A tyrosine on a helix of bacterial N-(5'-phosphoribosyl)anthranilate isomerase, an enzyme of tryptophan biosynthesis, marked the site addressed by this nanobody, offering both an aromatic face and a hydroxyl group. All structures and changes in binding described here were computed with a model, and none was measured.

Target sequence: MAKVKICGITNLEDALLSQELGADFLGFILYPKSQRYINLEEAIKIKKHLKIPTVGVIVNEPLNTVKELLNYFDFIQLHGDEDCTYSISNRIIKVFRVKDKLPDIEKCWDENLILFDTLSDKYGGTGKSFNWNILKTLKRNFFVSGGLNEENVQHLKDIKPYAVDVASGVEEKPGKKNPDKLEKFIKRAKAL

Starting nanobody: QVQLAESGGGLVQPGGSLRLSCSASGGTSGIAVMGWYRQAPGKQRELVASISLILTGGTNYADSVKGRFTISRDNVEKRVYLEMNNLKPEDTAVYYCNALTPDADYWGQGTQVTVSS

Computed backbone of the complex, before any changes:
């Protein structure tokens, strides 16, 4: 049974609905160039209404900023090019981008949750789909993210991830979740 | 405890400009966001602008002030500024400095801005 992270929360309604439907983590994207960006003030206000773990998602912020953000969120997800100097707490989630092969995972992350961002540039036409099987050999907890939706999350049944992470795949438009897609995704992910 | 002091309010003609300043003192460690709210007579307090003290590029503006107001910070002195340009009578209000910490919100005493002919 996989845990579920709903990322790209931009408003209280979507946060509360995701929690009610059984999400295990909520992600707030604090990177201004994202279509799912939420400013820090709004994320802090929404968090005060939540009982499930919250994740602040950042890209290449200074180390001292990460230390400060750990006072506001349960986890901080490093979605940039952050190195081992950022391994300052077990509440750090380290992101690895995966295309064709399993990345080298430094020992400094042994006490941390890790997340594989498996976003494919293109699936249709003559392109190949992402090969989830490269993740089967890992003997540790990991999140699977990138291009997930209620239709494809079942492909992770034999991969047995610790958690699945979704943003756009459960939205009606960038920054706004679709209630029916949310419910289907969460139920199907929980059945893994 | 955080203490906030506003300055720079006053009377200005329509189309004029003002610069508000807010300084934070006391237990200022852990302040993540500072900003400005305003309250006109008979209305609820509303956000004007806010800026993150800990994140890069974290500014937020109310739609009614976008393009006219600019918020900025002085990292050395724990101070924020609101540059208000092209002021309109609708901008008349008491302007309050606000600071967010993990545990509580802090507010200044307010400074009056009046835009009138």
């Amino acid at each position: 049974m996989a845990k579920v992270k709903i990322c790209g929360i931009t408003n209280l309604e979507d946060a509360l609905l995701s929690q009610e439907l059984g999400a295990d983590f909520l992600g707030f994207i604090l990177y201004p160039k994202s279509q799912r960006y939420i400013n820090l003030e709004e994320a802090i206000k929404i968090k005060k209404h939540l009982k499930i773990p919250t994740v602040g998602v950042i890209v290449n912020e200074p180390l001292n900023t990460v230390k400060e953000l750990l006072n506001y969120f349960d986890f901080i997800q490093l979605h940039g090019d952050e190195d081992c100097t950022y391994s300052i707490s077990n509440r750090i989630i380290k992101v690895f981008r995966v295309k064709d092969k399993l990345p080298d995972i430094e020992k400094c992350w042994d006490e941390n949750l890790i997340l594989f961002d498996t976003l494919s540039d293109k699936y249709g036409g003559t392109g190949k789909s992402f090969n989830w099987n490269i993740l089967k050999t890992l003997k540790r907890n990991f999140f699977v993210s990138g291009g997930l939706n209620e239709e494809n999350v079942q492909h992770l049944k034999d991969i047995k991830p610790y958690a699945v992470d979704v943003a756009s795949g459960v939205e009606e438009k960038p920054g706004k979740k679709n209630p029916d897609k949310l419910e289907k995704f969460i139920k199907r992910a929980k059945a893994l | 405890q955080v203490q906030l002091a506003e300055s720079g309010g006053g009377l200005v003609q329509p189309g004029g400009s003002l610069r508000l300043s807010c300084s934070a003192s006391g237990g200022t460690s852990g302040i993540a966001v500072m900003g400005w709210y305003r309250q006109a007579p008979g209305k609820q307090r509303e956000l004007v602008a806010s800026i993150s003290l800990i994140l890069t590029g974290g500014t937020n503006y109310a739609d009614s002030v976008k393009g006219r107001f600019t918020i900025s910070r002085d990292n050395v002195e724990k101070r924020v500024y609101l540059e208000m340009n092209n002021l309109k009578p609708e901008d008349t209000a008491v302007y309050y400095c606000n600071a967010l910490t993990p545990d509580a919100d802090y507010w200044g005493q307010g400074t009056q801005v009046t835009v009138s002919s």

Residues are numbered sequentially along each chain, with no antibody scheme. At the start, that tyrosine, target Tyr72, lay between the binder's Ala32 and Pro102 and hydrogen-bonded to the CDR1 backbone. Target Glu41 was surrounded by the binder's Val33, Tyr37, Ser50 and Leu100. In CDR2, Ile54 and Leu55 covered a largely greasy patch around target Leu40. Every edit below was made in the nanobody.

The first variant changed threonine 56 to tyrosine and proline 102 to glutamine, and predicted affinity decreased. Thr56 had hydrogen-bonded to target Glu61 through both side chain and backbone, whereas the tyrosine found no lasting partner. Gln102 stayed against target Tyr72 and replaced the proline's packing with Asn71 by a hydrogen bond to that residue's backbone. Either edit could have been responsible.

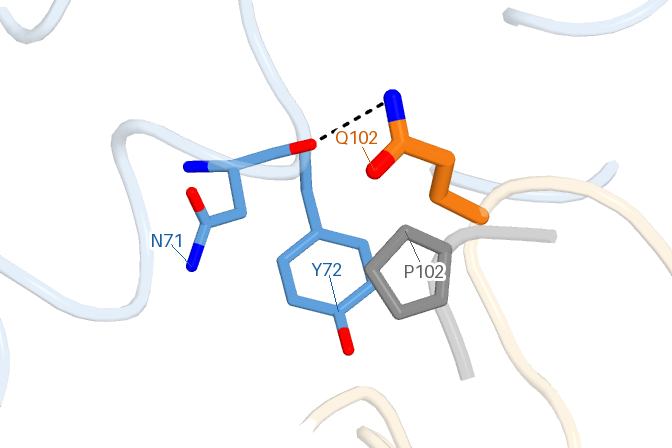
Proline 102 to glutamine beside target Asn71 and Tyr72, with the old side chain gray, the new one orange and target residues blue. Throughout, dashed lines are the polar contacts of just the one model drawn; the text follows the consensus of the predictions, so the two can differ.

Serine 50 to tyrosine, glycine 58 to phenylalanine and proline 102 to glutamate together brought a large decrease in predicted affinity. The complex could not be modelled reliably. An aromatic ring may have been too bulky where Ser50 had hydrogen-bonded to target Glu41, but the edits could not be separated.

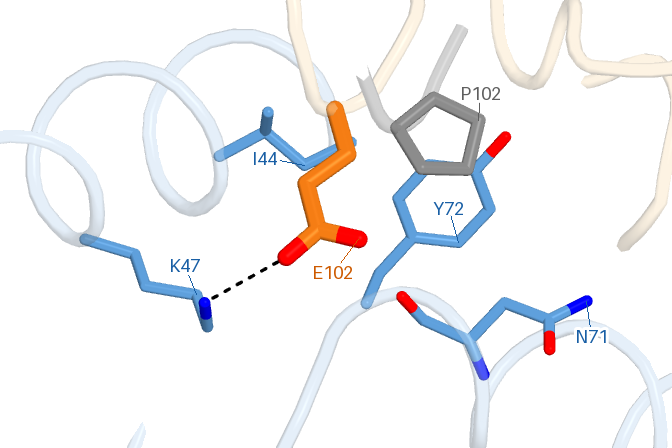
Proline 102 to glutamate, with target Ile44, Lys47, Asn71 and Tyr72.

With proline 102 to leucine alone, predicted affinity decreased. The leucine kept target Tyr72 and reached Lys47 but left Asn71, and binder Ala32 lost its backbone hydrogen bond to Tyr72. New contacts elsewhere, including binder Leu100 with target Ile44, did not compensate. Proline's compact, rigid ring probably helped seat the loops around the tyrosine.

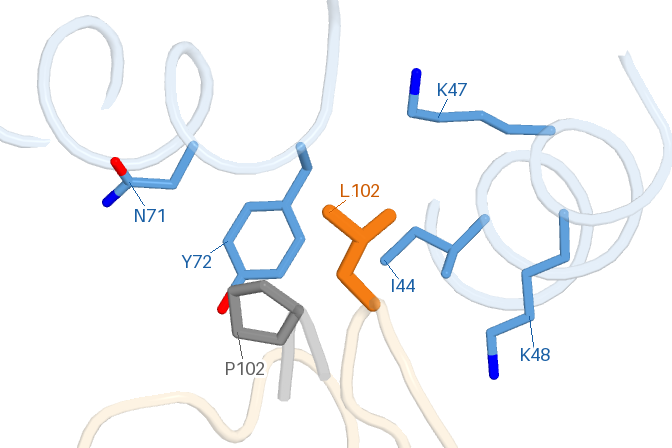
Proline 102 to leucine among target Ile44, Lys47, Lys48, Asn71 and Tyr72.

Glycine 57 to aspartate and alanine 104 to glycine increased predicted affinity, and this variant became the best design so far. Gly57 had only grazed target Pro32 and Tyr37, while the aspartate rested against Pro32. Position 104 had no regular partner before or after, and binder Leu55 lost touch with target Leu30. The added surface at 57 or greater freedom in CDR3 might have helped.

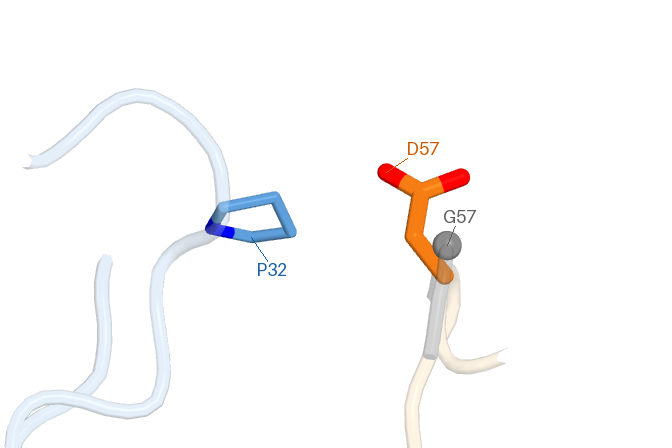
Glycine 57 to aspartate next to target Pro32.

Leucine 55 to valine, threonine 101 to serine and aspartate 105 to asparagine sharply decreased predicted affinity. No dependable binding arrangement emerged. The edits shortened a side chain that had reached target Leu40 and Glu61, trimmed one that brushed Tyr72, and removed the charge behind a salt bridge to Lys48, so there was more than one plausible cause.

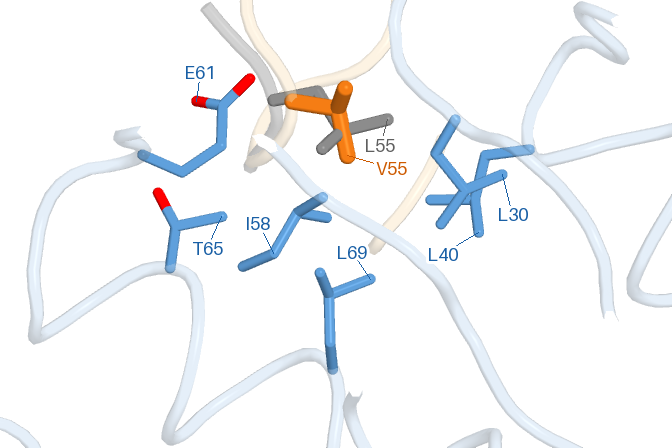
Leucine 55 to valine, with target Leu30, Leu40, Glu61 and Leu69 among the residues shown.

The next variant combined threonine 28 to isoleucine, serine 50 to lysine and isoleucine 54 to leucine. Predicted affinity increased, making it the best design so far. Lys50 turned a hydrogen bond with target Glu41 into a salt bridge, although binder Tyr37 lost its hydrogen bonds to Glu41 and Lys45. Leu54 kept the isoleucine's contacts with target Leu40, Glu68 and Leu69, traded a backbone hydrogen bond to Thr65 for packing, and reached Tyr72. Binder Leu55 also settled against target Leu30 and Leu69. Position 28 stayed off the interface, so charge pairing and a fuller hydrophobic fit were the likelier contributors.

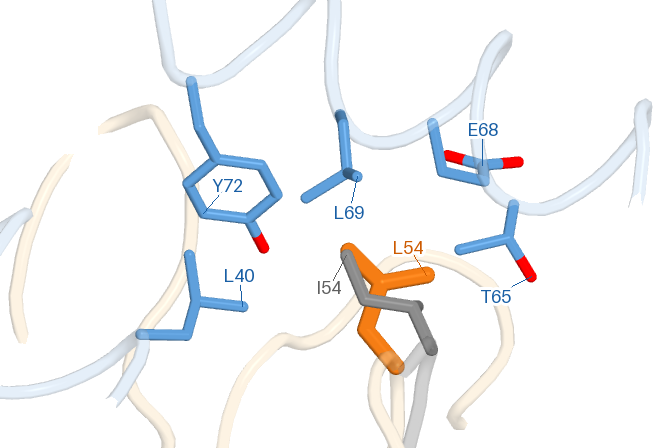
Isoleucine 54 to leucine amid target Leu40, Thr65, Glu68, Leu69 and Tyr72.

Predicted affinity decreased with isoleucine 31 to threonine, valine 33 to alanine and lysine 50 to leucine. Position 31 remained at the fringe of target Tyr72. Ala33 and Leu50 both touched target Glu41, but the salt bridge was gone. Putting a greasy side chain beside a carboxylate in place of its counter-charge was a plausible cost, as was the smaller residue at 33.

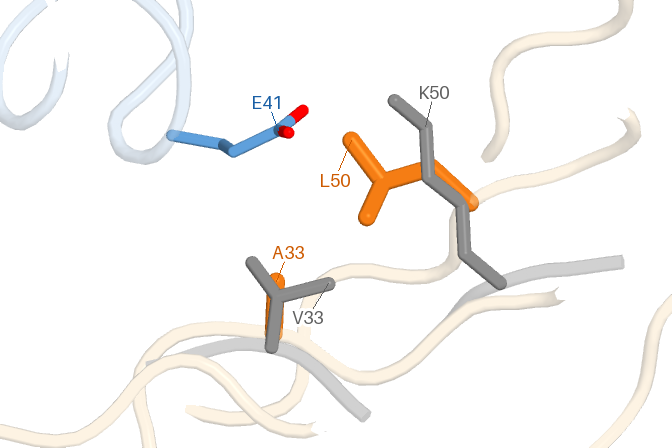
Lysine 50 to leucine and valine 33 to alanine around target Glu41.

Changing leucine 54 to valine and threonine 101 to isoleucine produced a steep decrease in predicted affinity. The model could not place the nanobody with confidence. Valine may have been too short to span target Leu40 to Tyr72 as leucine had, though the bulkier residue at 101, on the edge of Tyr72, was also suspect.

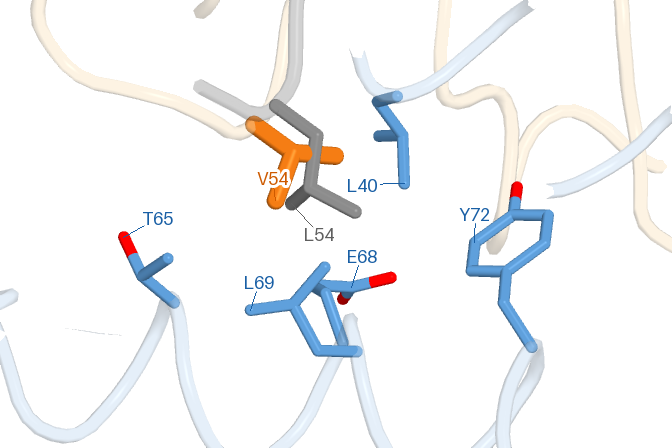
Leucine 54 to valine, with target Leu40, Thr65, Glu68, Leu69 and Tyr72.

Valine 33 to methionine with leucine 100 to tyrosine decreased predicted affinity substantially. Met33 still met target Glu41. Leu100 had lain across Glu41 and Ile44, whereas Tyr100 left the glutamate, kept Ile44 and hydrogen-bonded to Lys48 and, through its backbone, to Tyr72. CDR1 gained hydrogen bonds to target Glu68, but binder Ala32 came away from target Leu40 and binder Leu55 from Leu69. The larger side chains may have shifted the nanobody off the greasy patch.

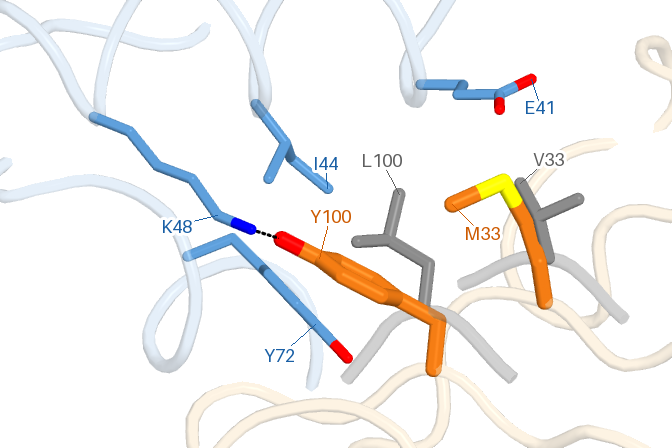
Leucine 100 to tyrosine and valine 33 to methionine, with target Glu41, Ile44, Lys48 and Tyr72.

Two reversions, lysine 50 to serine and glycine 104 to alanine, decreased predicted affinity. The salt bridge to target Glu41 became a hydrogen bond again, and binder Tyr37 recovered its own bond to that residue. Binder Ala32 lost target Leu40, and binder Leu55 lost Leu30 and Leu69. This fitted a benefit from lysine, although Ala104, while making no persistent contact, could have contributed.

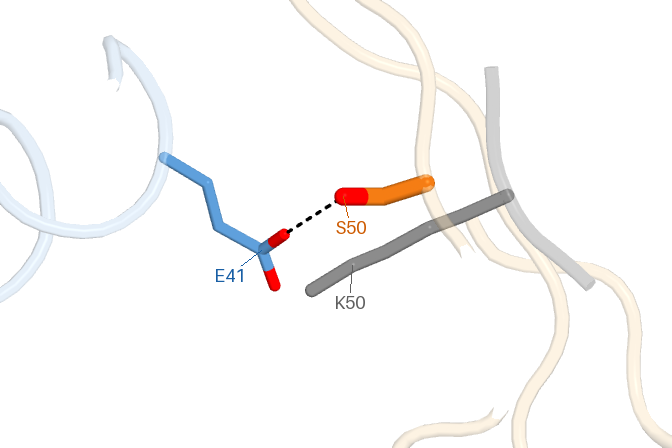
Lysine 50 to serine facing target Glu41.

On its own, glycine 104 to asparagine caused a large decrease in predicted affinity. No trustworthy complex was obtained, and since the glycine had no stable partner, the contacts offered no explanation. Alanine had been accommodated here, so CDR3 may need a very small residue at this point to hold its shape.

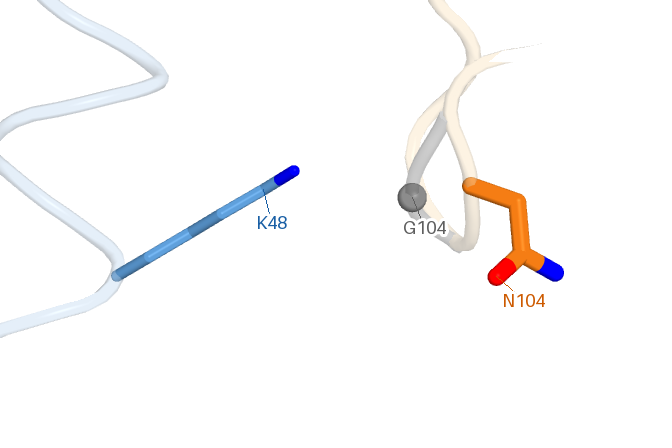
Glycine 104 to asparagine near target Lys48.

Leucine 54 to histidine, proline 102 to asparagine and glycine 104 to valine also decreased predicted affinity greatly. The placement of the binder became uncertain. This variant put a polar ring by target Leu40 and Leu69, removed the proline beside Tyr72 and enlarged position 104, and any of these might have sufficed.

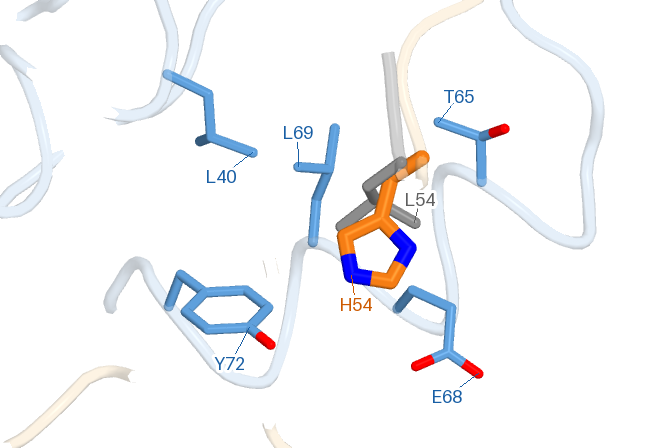
Leucine 54 to histidine, with target Leu40, Thr65, Glu68, Leu69 and Tyr72.

When glycine 30 to serine was paired with leucine 100 to lysine, predicted affinity decreased markedly. Ser30 kept the backbone hydrogen bond to target Tyr72, leaned against that residue and added side-chain bonds to it and Glu68. Lys100 touched target Glu41 without forming a salt bridge and lost Ile44. Proximity to the glutamate was apparently not enough to make a positive charge useful, though the serine's share was unknown.

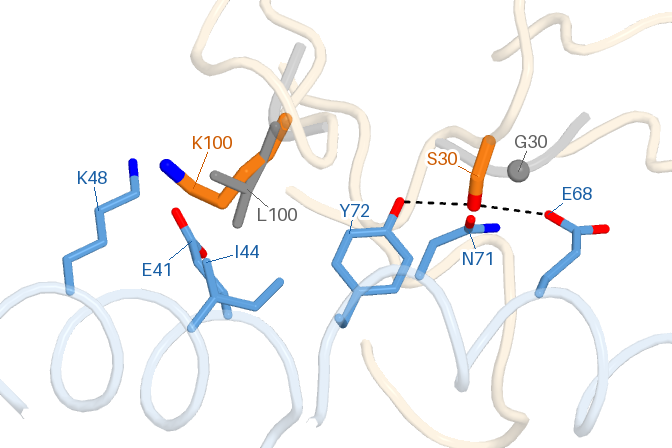
Leucine 100 to lysine and glycine 30 to serine, with target Glu41, Ile44, Glu68 and Tyr72 among those drawn.

A large decrease in predicted affinity followed glycine 30 to arginine and threonine 101 to isoleucine. The modelled complex was too uncertain to interpret. Both positions had bordered target Tyr72, Gly30 through a backbone hydrogen bond, so crowding was possible. Ile101 had now appeared in two poorly placed variants, but never alone.

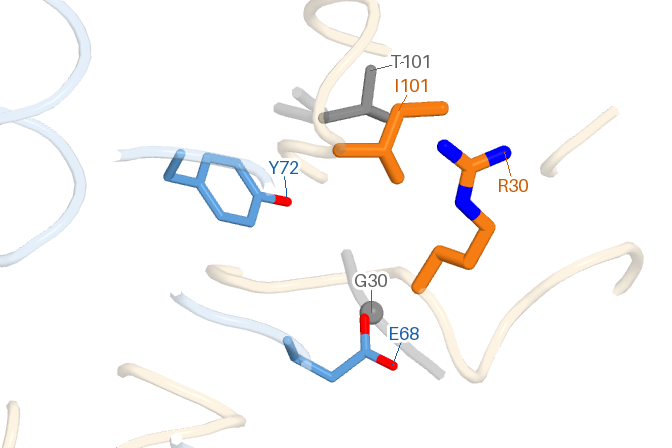
Glycine 30 to arginine and threonine 101 to isoleucine, with target Glu68 and Tyr72.

The single edit leucine 100 to isoleucine decreased predicted affinity by a wide margin. Ile100 retained target Glu41 but lost Ile44, and binder Leu55 slipped from target Leu69. Because the two isomers match in size and are both hydrophobic, the result pointed to shape, with branching next to the backbone apparently fitting less well.

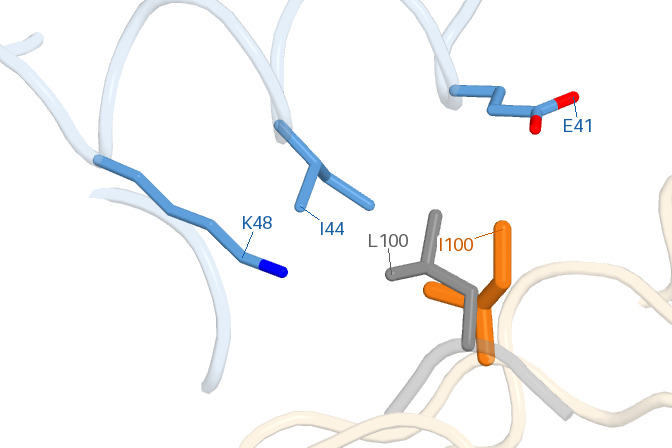
Leucine 100 to isoleucine beside target Glu41, Ile44 and Lys48.

For lysine 50 to serine with leucine 100 to phenylalanine, the decrease in predicted affinity was large. Ser50 gave up the salt bridge to target Glu41 for a hydrogen bond, and binder Tyr37 regained its bonds to Glu41 and Lys45. Phe100 covered Glu41, Ile44 and Lys45, with a backbone hydrogen bond to Tyr72, while binder Leu55 again lost target Leu69. Ser50 clouded the comparison, but keeping Ile44 had not rescued either variant with an aromatic residue at 100.

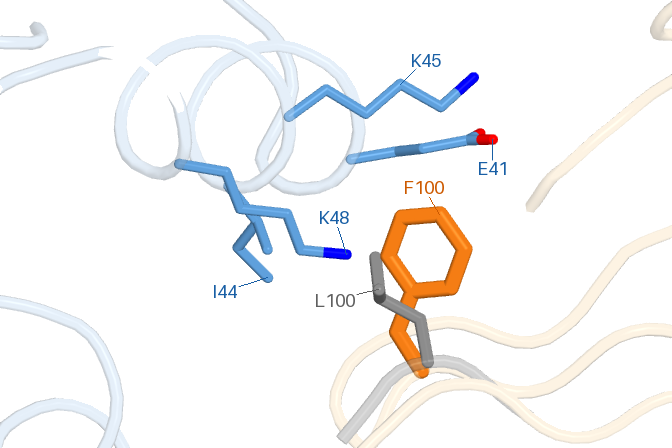
Leucine 100 to phenylalanine, with target Glu41, Ile44, Lys45 and Lys48.

Threonine 56 to serine increased predicted affinity and gave a new best design so far. By this stage the threonine no longer held target Glu61, and the serine had no consistent partner either. The only new feature was binder Lys50 lying close to target Lys45, a normally unfavorable meeting of like charges. The contacts did not explain the gain, though losing a methyl group may have eased the CDR2 loop.

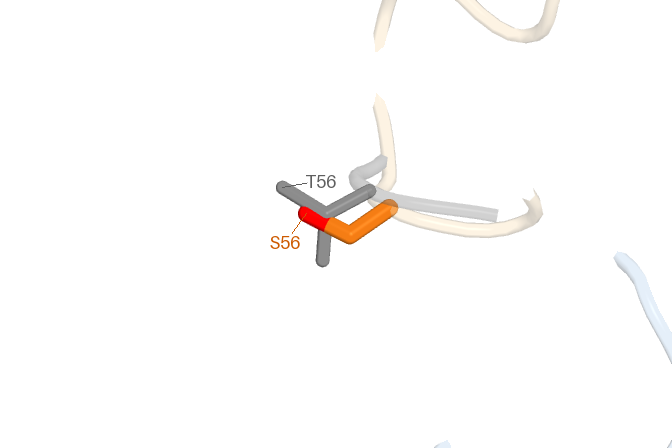
Threonine 56 to serine, with no target residue near enough to draw.

Aspartate 57 to leucine strongly decreased predicted affinity. In the best design so far, Asp57 lay against target Asn39 and hydrogen-bonded to target Tyr37 and the backbone of Leu40. Leucine, whose side chain cannot hydrogen-bond, kept none of this, and binder Leu54 lost target Thr65 and Leu69. The aspartate therefore seemed to anchor CDR2 and hold its hydrophobic residues in place.

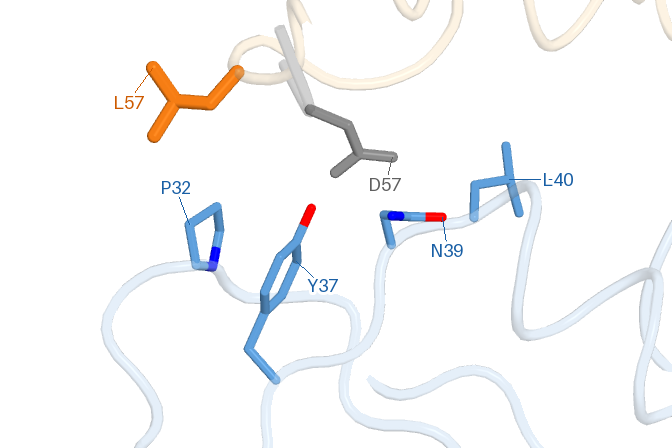
Aspartate 57 to leucine, with target Pro32, Tyr37, Asn39 and Leu40.

The best design overall was the variant that introduced Ser56, and it also carried Ile28, Lys50, Leu54, Asp57 and Gly104. Its interface was modelled with confidence, and its predicted affinity was far above that of the start.

Final nanobody: QVQLAESGGGLVQPGGSLRLSCSASGGISGIAVMGWYRQAPGKQRELVAKISLLLSDGTNYADSVKGRFTISRDNVEKRVYLEMNNLKPEDTAVYYCNALTPDGDYWGQGTQVTVSS

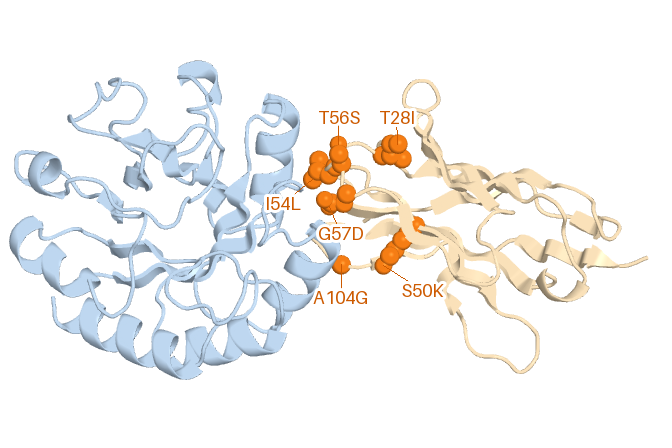
The whole final complex, with the target pale blue, the binder pale orange and side chains that differ from the start as orange spheres.

For this target, the predictions favored a close hydrophobic fit flanked by well-placed polar partners. Leucines at binder positions 54 and 55 covered the patch formed by target Leu30, Leu40 and Leu69. Lysine at 50 paired with target Glu41, next to the binder's Val33, and aspartate at 57 hydrogen-bonded to target Tyr37 and the Leu40 backbone. Target Tyr72 was best enclosed by the compact Gly30, Ala32 and Pro102, while leucine at 100 spanned target Glu41 and Ile44. Away from direct contact, serine was preferred at 56 and glycine at 104.

The clearest things to avoid, each tested alone, were isoleucine at 100, leucine at 57 or 102, and asparagine at 104. Combined edits also argued, less firmly, against aromatic or charged residues at 100, shorter side chains at 54 and 55, a polar ring at 54, added bulk at 30 or 101, and removal of the charge at 50. The predictions favored preserving this fit over gaining extra hydrogen bonds at its edge.